# An antibody Fv against a GH114 glycoside hydrolase domain

Target, a GH114 TIM-barrel domain-containing protein from Gammaproteobacteria (possibly a single domain of it): MKNDLDQISDLVDHYDFATNEQCFQYNECNMLLPFIQSGKPVLEIEYSIPTSKFCPQANSMNFDALAKKLELDAWREACR

Starting Fv: VH: QVQLQQSGPELVRPGASVKMSCKASGYTFTDYAMHWVKQRPGQALEWIGMIKPYNDKITLNQKFRGKATLNVDKSSNTAYMQLSSLTSEDSAVYYCARLHIDGDYWGQGTTLTVSS VL: DIQMTQSPASLSASVGETVTITCRASENIYIIFTWYQQKQGKSPQLLVYNAKELDEGVPSRFSGSGSGTQFSLKINSLQPEDFGGYFCQHSFKHPFTFGGGTKLEVK

Antibody residues carry the prefix H: or L: and are numbered sequentially along each chain; unprefixed residues belong to the target. The site has two main parts. A largely helical stretch from Phe24 to Leu33 meets the heavy-chain loops, CDR-L3 and L:Tyr30. A loop around Ile49 and the following helix, carrying Lys53, Gln57 and Met61, meet CDR-H3, CDR-L1 and CDR-L2.

All structures and outcomes here come from prediction, and real binding may differ. Each design is built on, and compared with, the baseline, meaning the best design so far.

## The loops around the edge of the site

The first design combines H:asparagine 55 to serine, L:tyrosine 49 to phenylalanine and L:phenylalanine 92 to threonine, and the modelled interface holds level. H:55 makes no lasting contact in either form. Without its hydroxyl, L:49 gives up a hydrogen bond to Lys53, and L:Asn50 loses its bond to that residue's backbone. L:Thr92 only grazes Asn30, where the ring lay against Asn30 and Leu33. These contacts seem dispensable here, and the baseline stays.

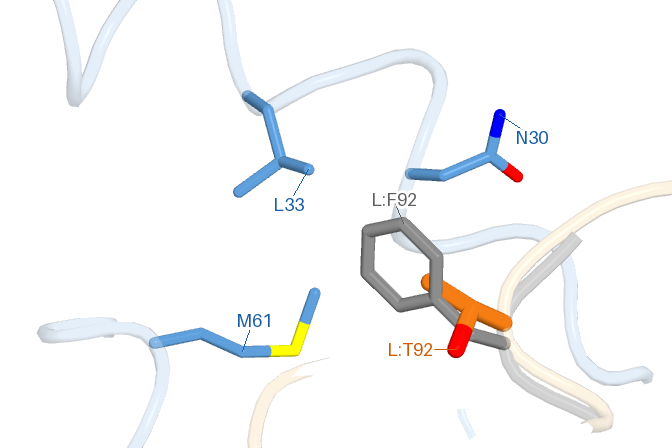
L:phenylalanine 92 to threonine near Asn30, Leu33 and Met61, with the old side chain gray, the new one orange and target residues blue. These views use one predicted model apiece and draw its polar contacts as dashes; a bond that most other predictions lack is treated as absent in the text.

Replacing H:tyrosine 32 with methionine, L:asparagine 50 with lysine and L:phenylalanine 92 with isoleucine brings a large predicted loss. The Fv cannot be placed reliably, so its new contacts are unknown. L:Asn50 had hydrogen-bonded to Gln57 and the Lys53 backbone, and a lysine there might be repelled by Lys53, but no single replacement can be blamed.

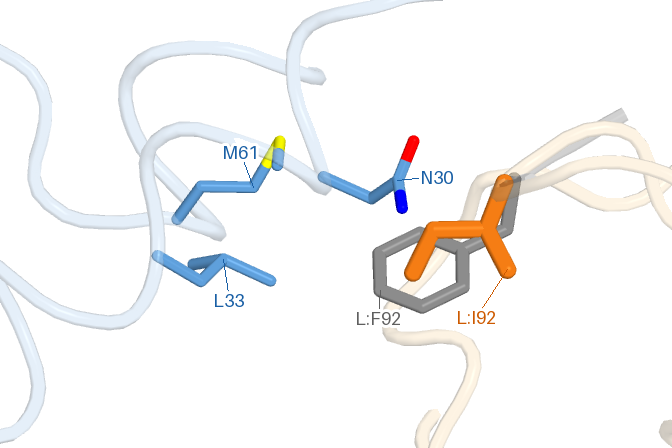
L:phenylalanine 92 to isoleucine, laid onto the earlier pose beside Asn30, Leu33 and Met61.

H:tyrosine 54 to arginine makes no appreciable difference to the prediction. The tyrosine skims Lys2 and Tyr26, and the arginine only Tyr26, suggesting a peripheral position. A new backbone hydrogen bond from H:Asp31 to Tyr26 earns no advantage.

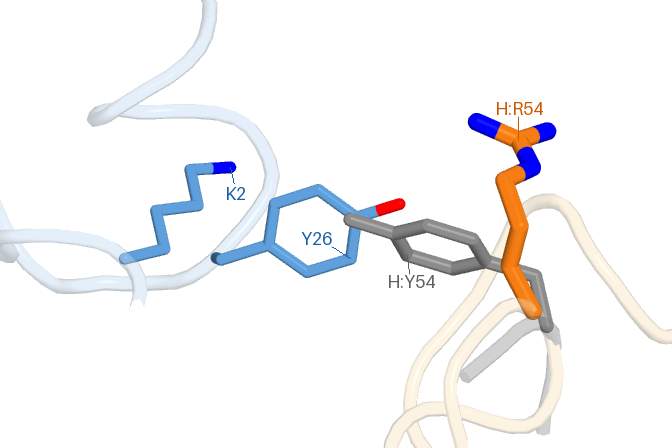
H:tyrosine 54 to arginine near Lys2 and Tyr26.

With H:tyrosine 32 to phenylalanine, L:tyrosine 49 to leucine and L:phenylalanine 92 to tyrosine, the modelled interface is about as before. H:Phe32 brushes Gln25 and Tyr26, L:Leu49 leaves Lys53, and L:Tyr92 keeps Leu33 but not Asn30. Salt bridges form from H:Lys57 to Asp6 and from H:Asp102 to Lys53, while H:His100 and L:Asn50 lose hydrogen bonds to the target backbone. The changes may simply cancel.

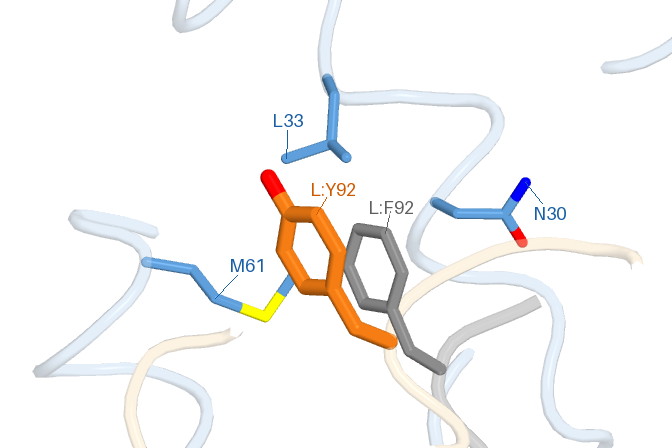
L:phenylalanine 92 to tyrosine beside Asn30, Leu33 and Met61.

The next design takes H:tyrosine 32 to threonine, L:isoleucine 31 to histidine and L:phenylalanine 92 to leucine, and the modelled interface deteriorates. No dependable arrangement emerges. L:Ile31 had rested on Pro56 and Gln57, where a polar ring may fit less well, although the other replacements could also be responsible.

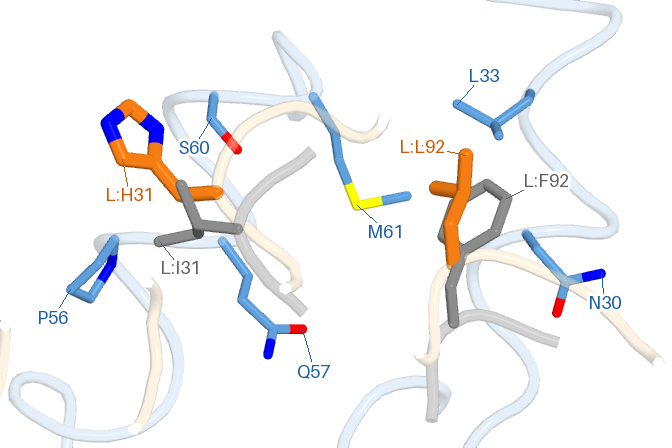
L:phenylalanine 92 to leucine and L:isoleucine 31 to histidine, with Asn30, Leu33, Pro56, Gln57 and Met61.

A large predicted loss follows L:isoleucine 31 to tryptophan, L:isoleucine 32 to serine and L:histidine 94 to valine. The two isoleucines had covered the helix at Pro56, Gln57 and Met61, whereas L:His94 lay at the fringe of Tyr26 and Asn27. Enlarging one isoleucine and making its neighbour small and polar plausibly spoils that fit, but the placement is too uncertain to tell.

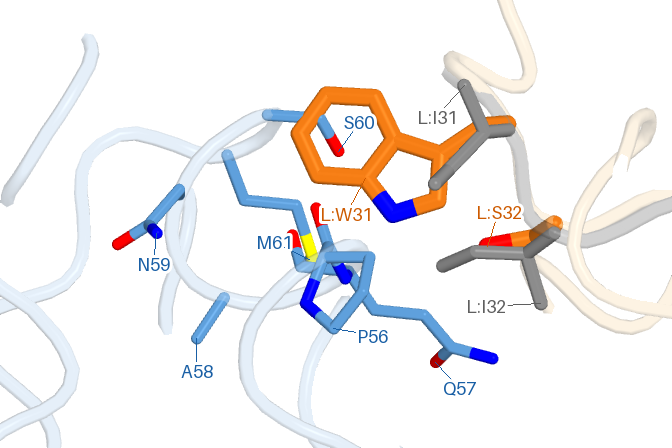
L:isoleucine 31 to tryptophan and L:isoleucine 32 to serine, laid onto the earlier pose along Pro56 to Met61.

H:aspartate 31 to glutamate, H:tyrosine 32 to phenylalanine and L:serine 91 to valine together yield neither a predicted gain nor a loss. H:Glu31 keeps the backbone hydrogen bond to Gln25 and adds one to Tyr26, H:Phe32 settles closer to Gln25, and L:91 stays marginal to Asn27. The starting Fv remains the baseline.

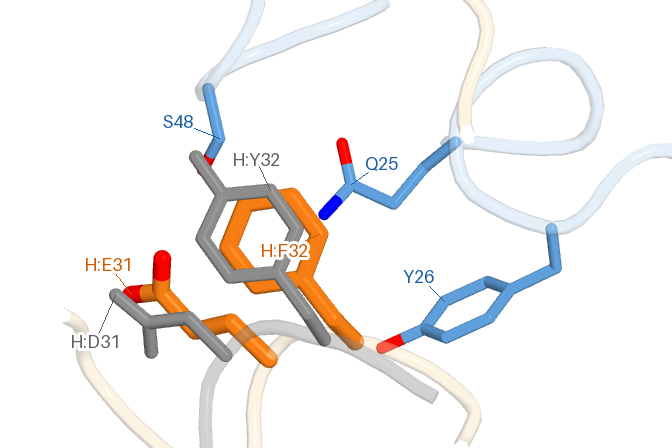
H:aspartate 31 to glutamate and H:tyrosine 32 to phenylalanine near Gln25, Tyr26 and Ser48.

## CDR-L3 beside Asn27, Asn30 and Leu33

L:lysine 93 to leucine gives a predicted gain and becomes the baseline. Both side chains lie against Asn30, and elsewhere H:Lys52 comes away from Tyr26 and L:Phe96 from Asn27, so the contacts do not explain the result. Possibly leucine covers the same surface without the cost of partly burying a flexible, charged group.

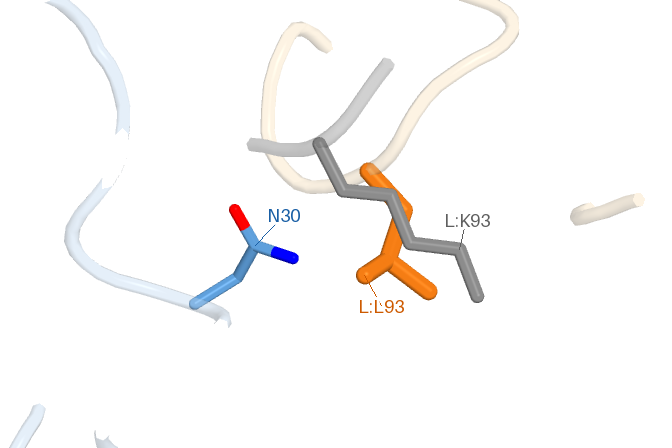
L:lysine 93 to leucine against Asn30.

Changing L:phenylalanine 92 to methionine leaves the prediction steady and is not kept. The ring now touches Leu33, while methionine reaches Asn30 as well. The position evidently does not require an aromatic residue.

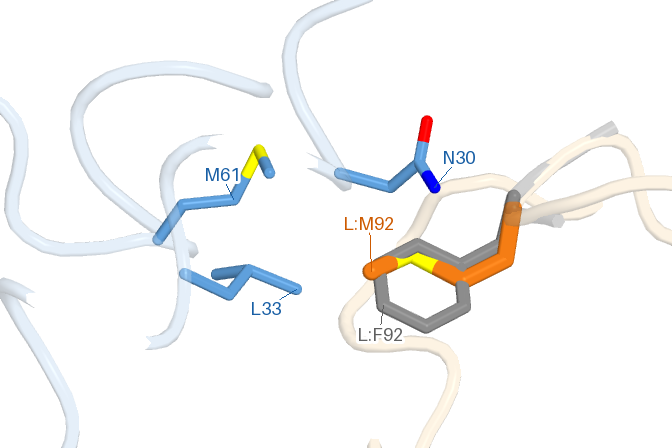
L:phenylalanine 92 to methionine beside Asn30, Leu33 and Met61.

L:phenylalanine 96 to alanine is also neutral in the model. The ring had only light contact with Asn27, so there is probably little to lose. Alanine has none, L:Ile32 slips off Met61, and the baseline stands.

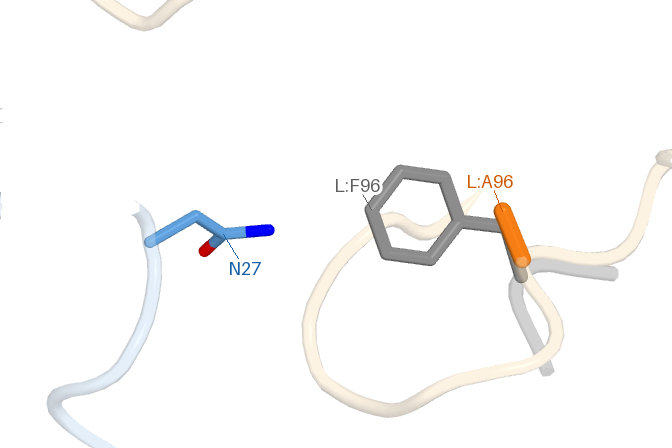
L:phenylalanine 96 to alanine near Asn27.

## CDR-H3 and the Lys53 helix

With H:histidine 100 to serine, the modelled interface deteriorates. Histidine lies against Gln25 and hydrogen-bonds to its side chain and backbone; serine, apparently too short, hardly reaches Gln25 or Ile49. Other heavy-chain residues close in on Gln25 and Tyr26, but H:Ile101 loses Phe24, L:Ile31 loses Ser60 and L:Ile32 loses Met61. This position seems to help seat the whole Fv.

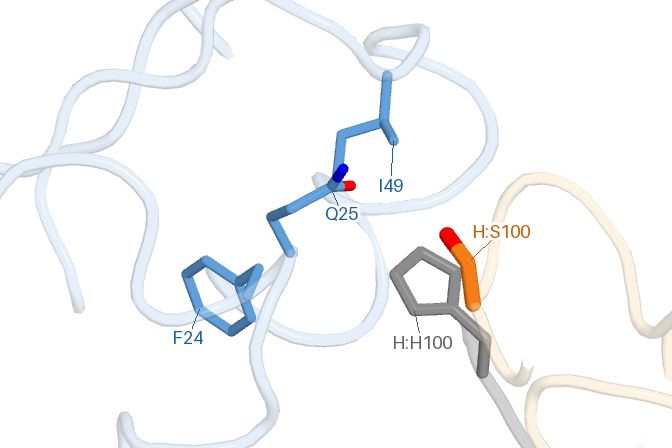
H:histidine 100 to serine near Phe24, Gln25 and Ile49.

Lengthening H:aspartate 102 to glutamate has no clear predicted effect. Aspartate sits loosely by Pro50 and Lys53. Glutamate reaches Ile49 just as H:Ile101 leaves it, which looks like an even exchange.

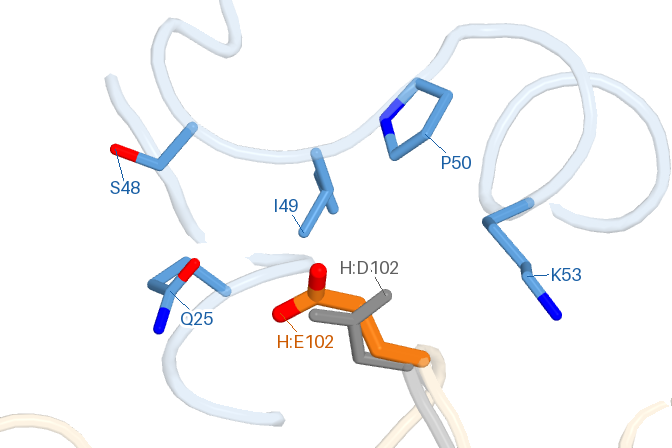
H:aspartate 102 to glutamate near Ile49, Pro50 and Lys53.

Combining H:tyrosine 54 to phenylalanine, L:isoleucine 31 to arginine and L:isoleucine 32 to methionine causes a large predicted loss, with no trustworthy placement. In the baseline, H:Tyr54 touches Tyr26 and the isoleucines span Pro56, Gln57, Ser60 and Met61. H:54 accepted arginine earlier, so suspicion falls on CDR-L1. Every design replacing L:Ile31 has lost ground, though none changes it alone.

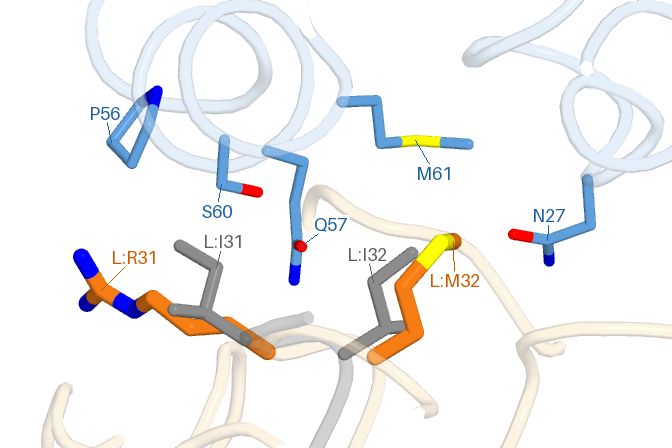
L:isoleucine 31 to arginine and L:isoleucine 32 to methionine, with Asn27, Pro56, Gln57, Ser60 and Met61.

The modelled interface is essentially unmoved by L:asparagine 50 to aspartate. The hydrogen bond to Gln57 survives, while that to the Lys53 backbone goes, consistent with a carboxylate's inability to donate. H:Ile101 also leaves Ile49. The baseline keeps its asparagine.

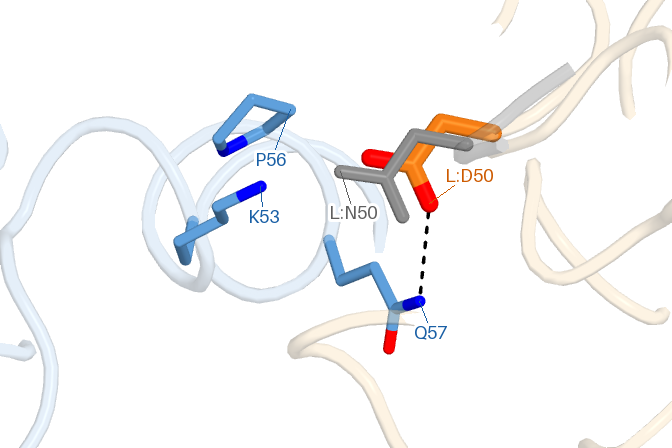
L:asparagine 50 to aspartate near Lys53, Pro56 and Gln57.

H:tyrosine 32 to aspartate, H:isoleucine 101 to leucine and L:isoleucine 32 to phenylalanine improve the modelled interface, and all three enter the baseline. L:Phe32 keeps Gln57 and Met61 and extends to Phe24. H:Leu101 gives up Phe24 and Gln57, stays on Ile49, Lys53 and Phe54, and gains a backbone hydrogen bond to Lys53. H:Asp32 makes only glancing contact with Gln25 and Tyr26.

Nearby, H:Ala33 and H:Lys52 meet Tyr26 and L:Phe92 meets Met61, while H:His100 loses its bond to the Gln25 backbone and L:Ile31 leaves Ser60. The larger L:Phe32 may fill the nonpolar space between Phe24 and Met61 better, but the credit cannot be divided.

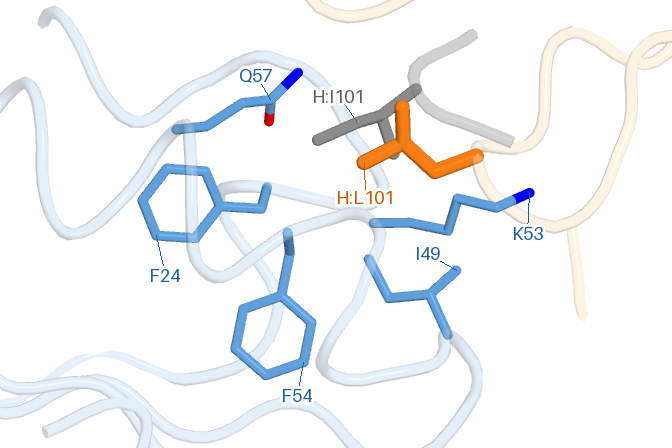
H:isoleucine 101 to leucine among Phe24, Ile49, Lys53, Phe54 and Gln57.

## The heavy chain along Gln25 to Asn27

H:aspartate 31 to threonine leaves the prediction level and is not retained. Like glutamate, threonine makes backbone hydrogen bonds to Gln25 and Tyr26. A contact through the main chain would explain why the side chain matters so little.

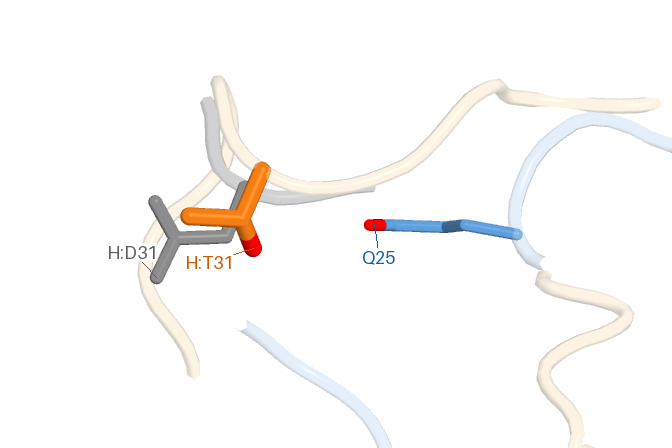
H:aspartate 31 to threonine beside Gln25.

H:alanine 33 to arginine results in a predicted loss. Arginine keeps the contact with Tyr26 and adds hydrogen bonds to Asn27 and the Gln25 backbone, but L:His94 loses its bond to the Tyr26 backbone. The new bonds may not repay the crowding and desolvation of a long, charged side chain.

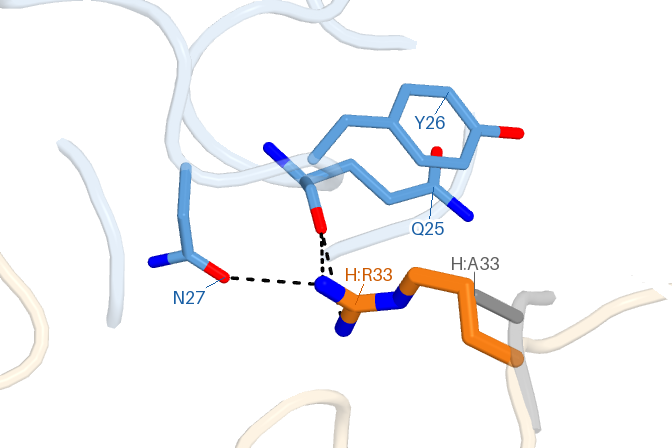
H:alanine 33 to arginine beside Gln25, Tyr26 and Asn27.

On replacing H:histidine 100 with asparagine, the modelled interface improves, and the design becomes the baseline. By now the histidine lies against Gln25 and Ile49 without hydrogen bonding. Asparagine stays on Gln25 and bonds to its backbone and to Asn27. H:Leu99 gains a backbone hydrogen bond to Lys53, although H:Leu101 leaves Ile49 and L:Tyr49 leaves Lys53. An amide, both donor and acceptor, seems to reach partners that serine could not.

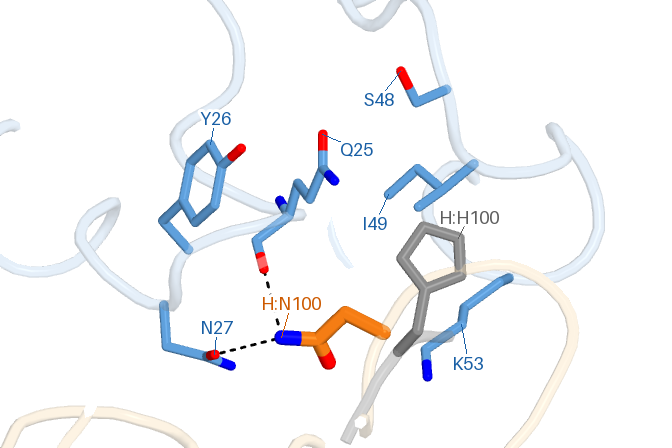
H:histidine 100 to asparagine, with Gln25, Tyr26, Asn27, Ile49 and Lys53.

## What this target wants

The best design overall carries H:Asp32, H:Asn100, H:Leu101, L:Phe32 and L:Leu93. It shows a large predicted gain over the start, with moderate confidence in the modelled interface.

Final Fv: VH: QVQLQQSGPELVRPGASVKMSCKASGYTFTDDAMHWVKQRPGQALEWIGMIKPYNDKITLNQKFRGKATLNVDKSSNTAYMQLSSLTSEDSAVYYCARLNLDGDYWGQGTTLTVSS VL: DIQMTQSPASLSASVGETVTITCRASENIYIFFTWYQQKQGKSPQLLVYNAKELDEGVPSRFSGSGSGTQFSLKINSLQPEDFGGYFCQHSFLHPFTFGGGTKLEVK

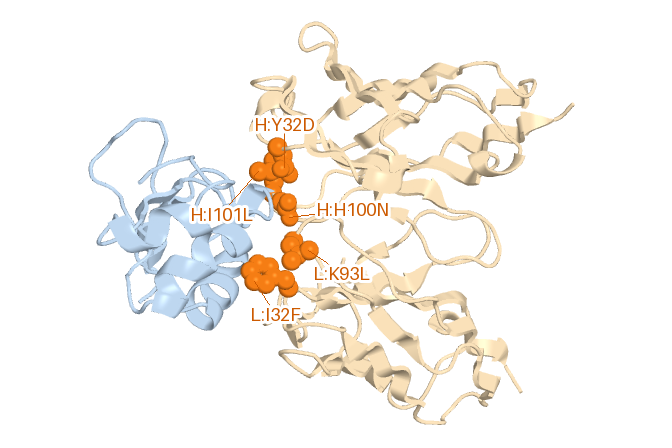
The final complex, with the target pale blue, the Fv pale orange and side chains that differ from the start as orange spheres.

Along Gln25 to Asn27, the predictions favor a mid-sized hydrogen-bonding side chain at H:100, best asparagine, and alanine over arginine at H:33 against Tyr26. In the final model H:Asp32 also bonds to Gln25, and H:Lys52 keeps its salt bridge to Glu28, although that position is untested.

Elsewhere they favor largely nonpolar cover: L:Ile31 on Pro56 and Gln57, L:Phe32 across Phe24, Gln57 and Met61, and leucine rather than lysine at L:93 on Asn30. L:Phe32, H:Asp32 and H:Leu101 are supported only as a set, and H:Leu101 ends up touching just Ser48. L:50 supplies a hydrogen bond to Gln57 as either asparagine or aspartate.

H:31, H:54, H:102, L:49, L:92 and L:96 each accept some replacements without predicted benefit. The predictions argue against serine at H:100 and arginine at H:33 and, less certainly, against lysine at L:50 and bulky or charged residues at L:31. Added hydrogen bonds alone do not assure a predicted gain.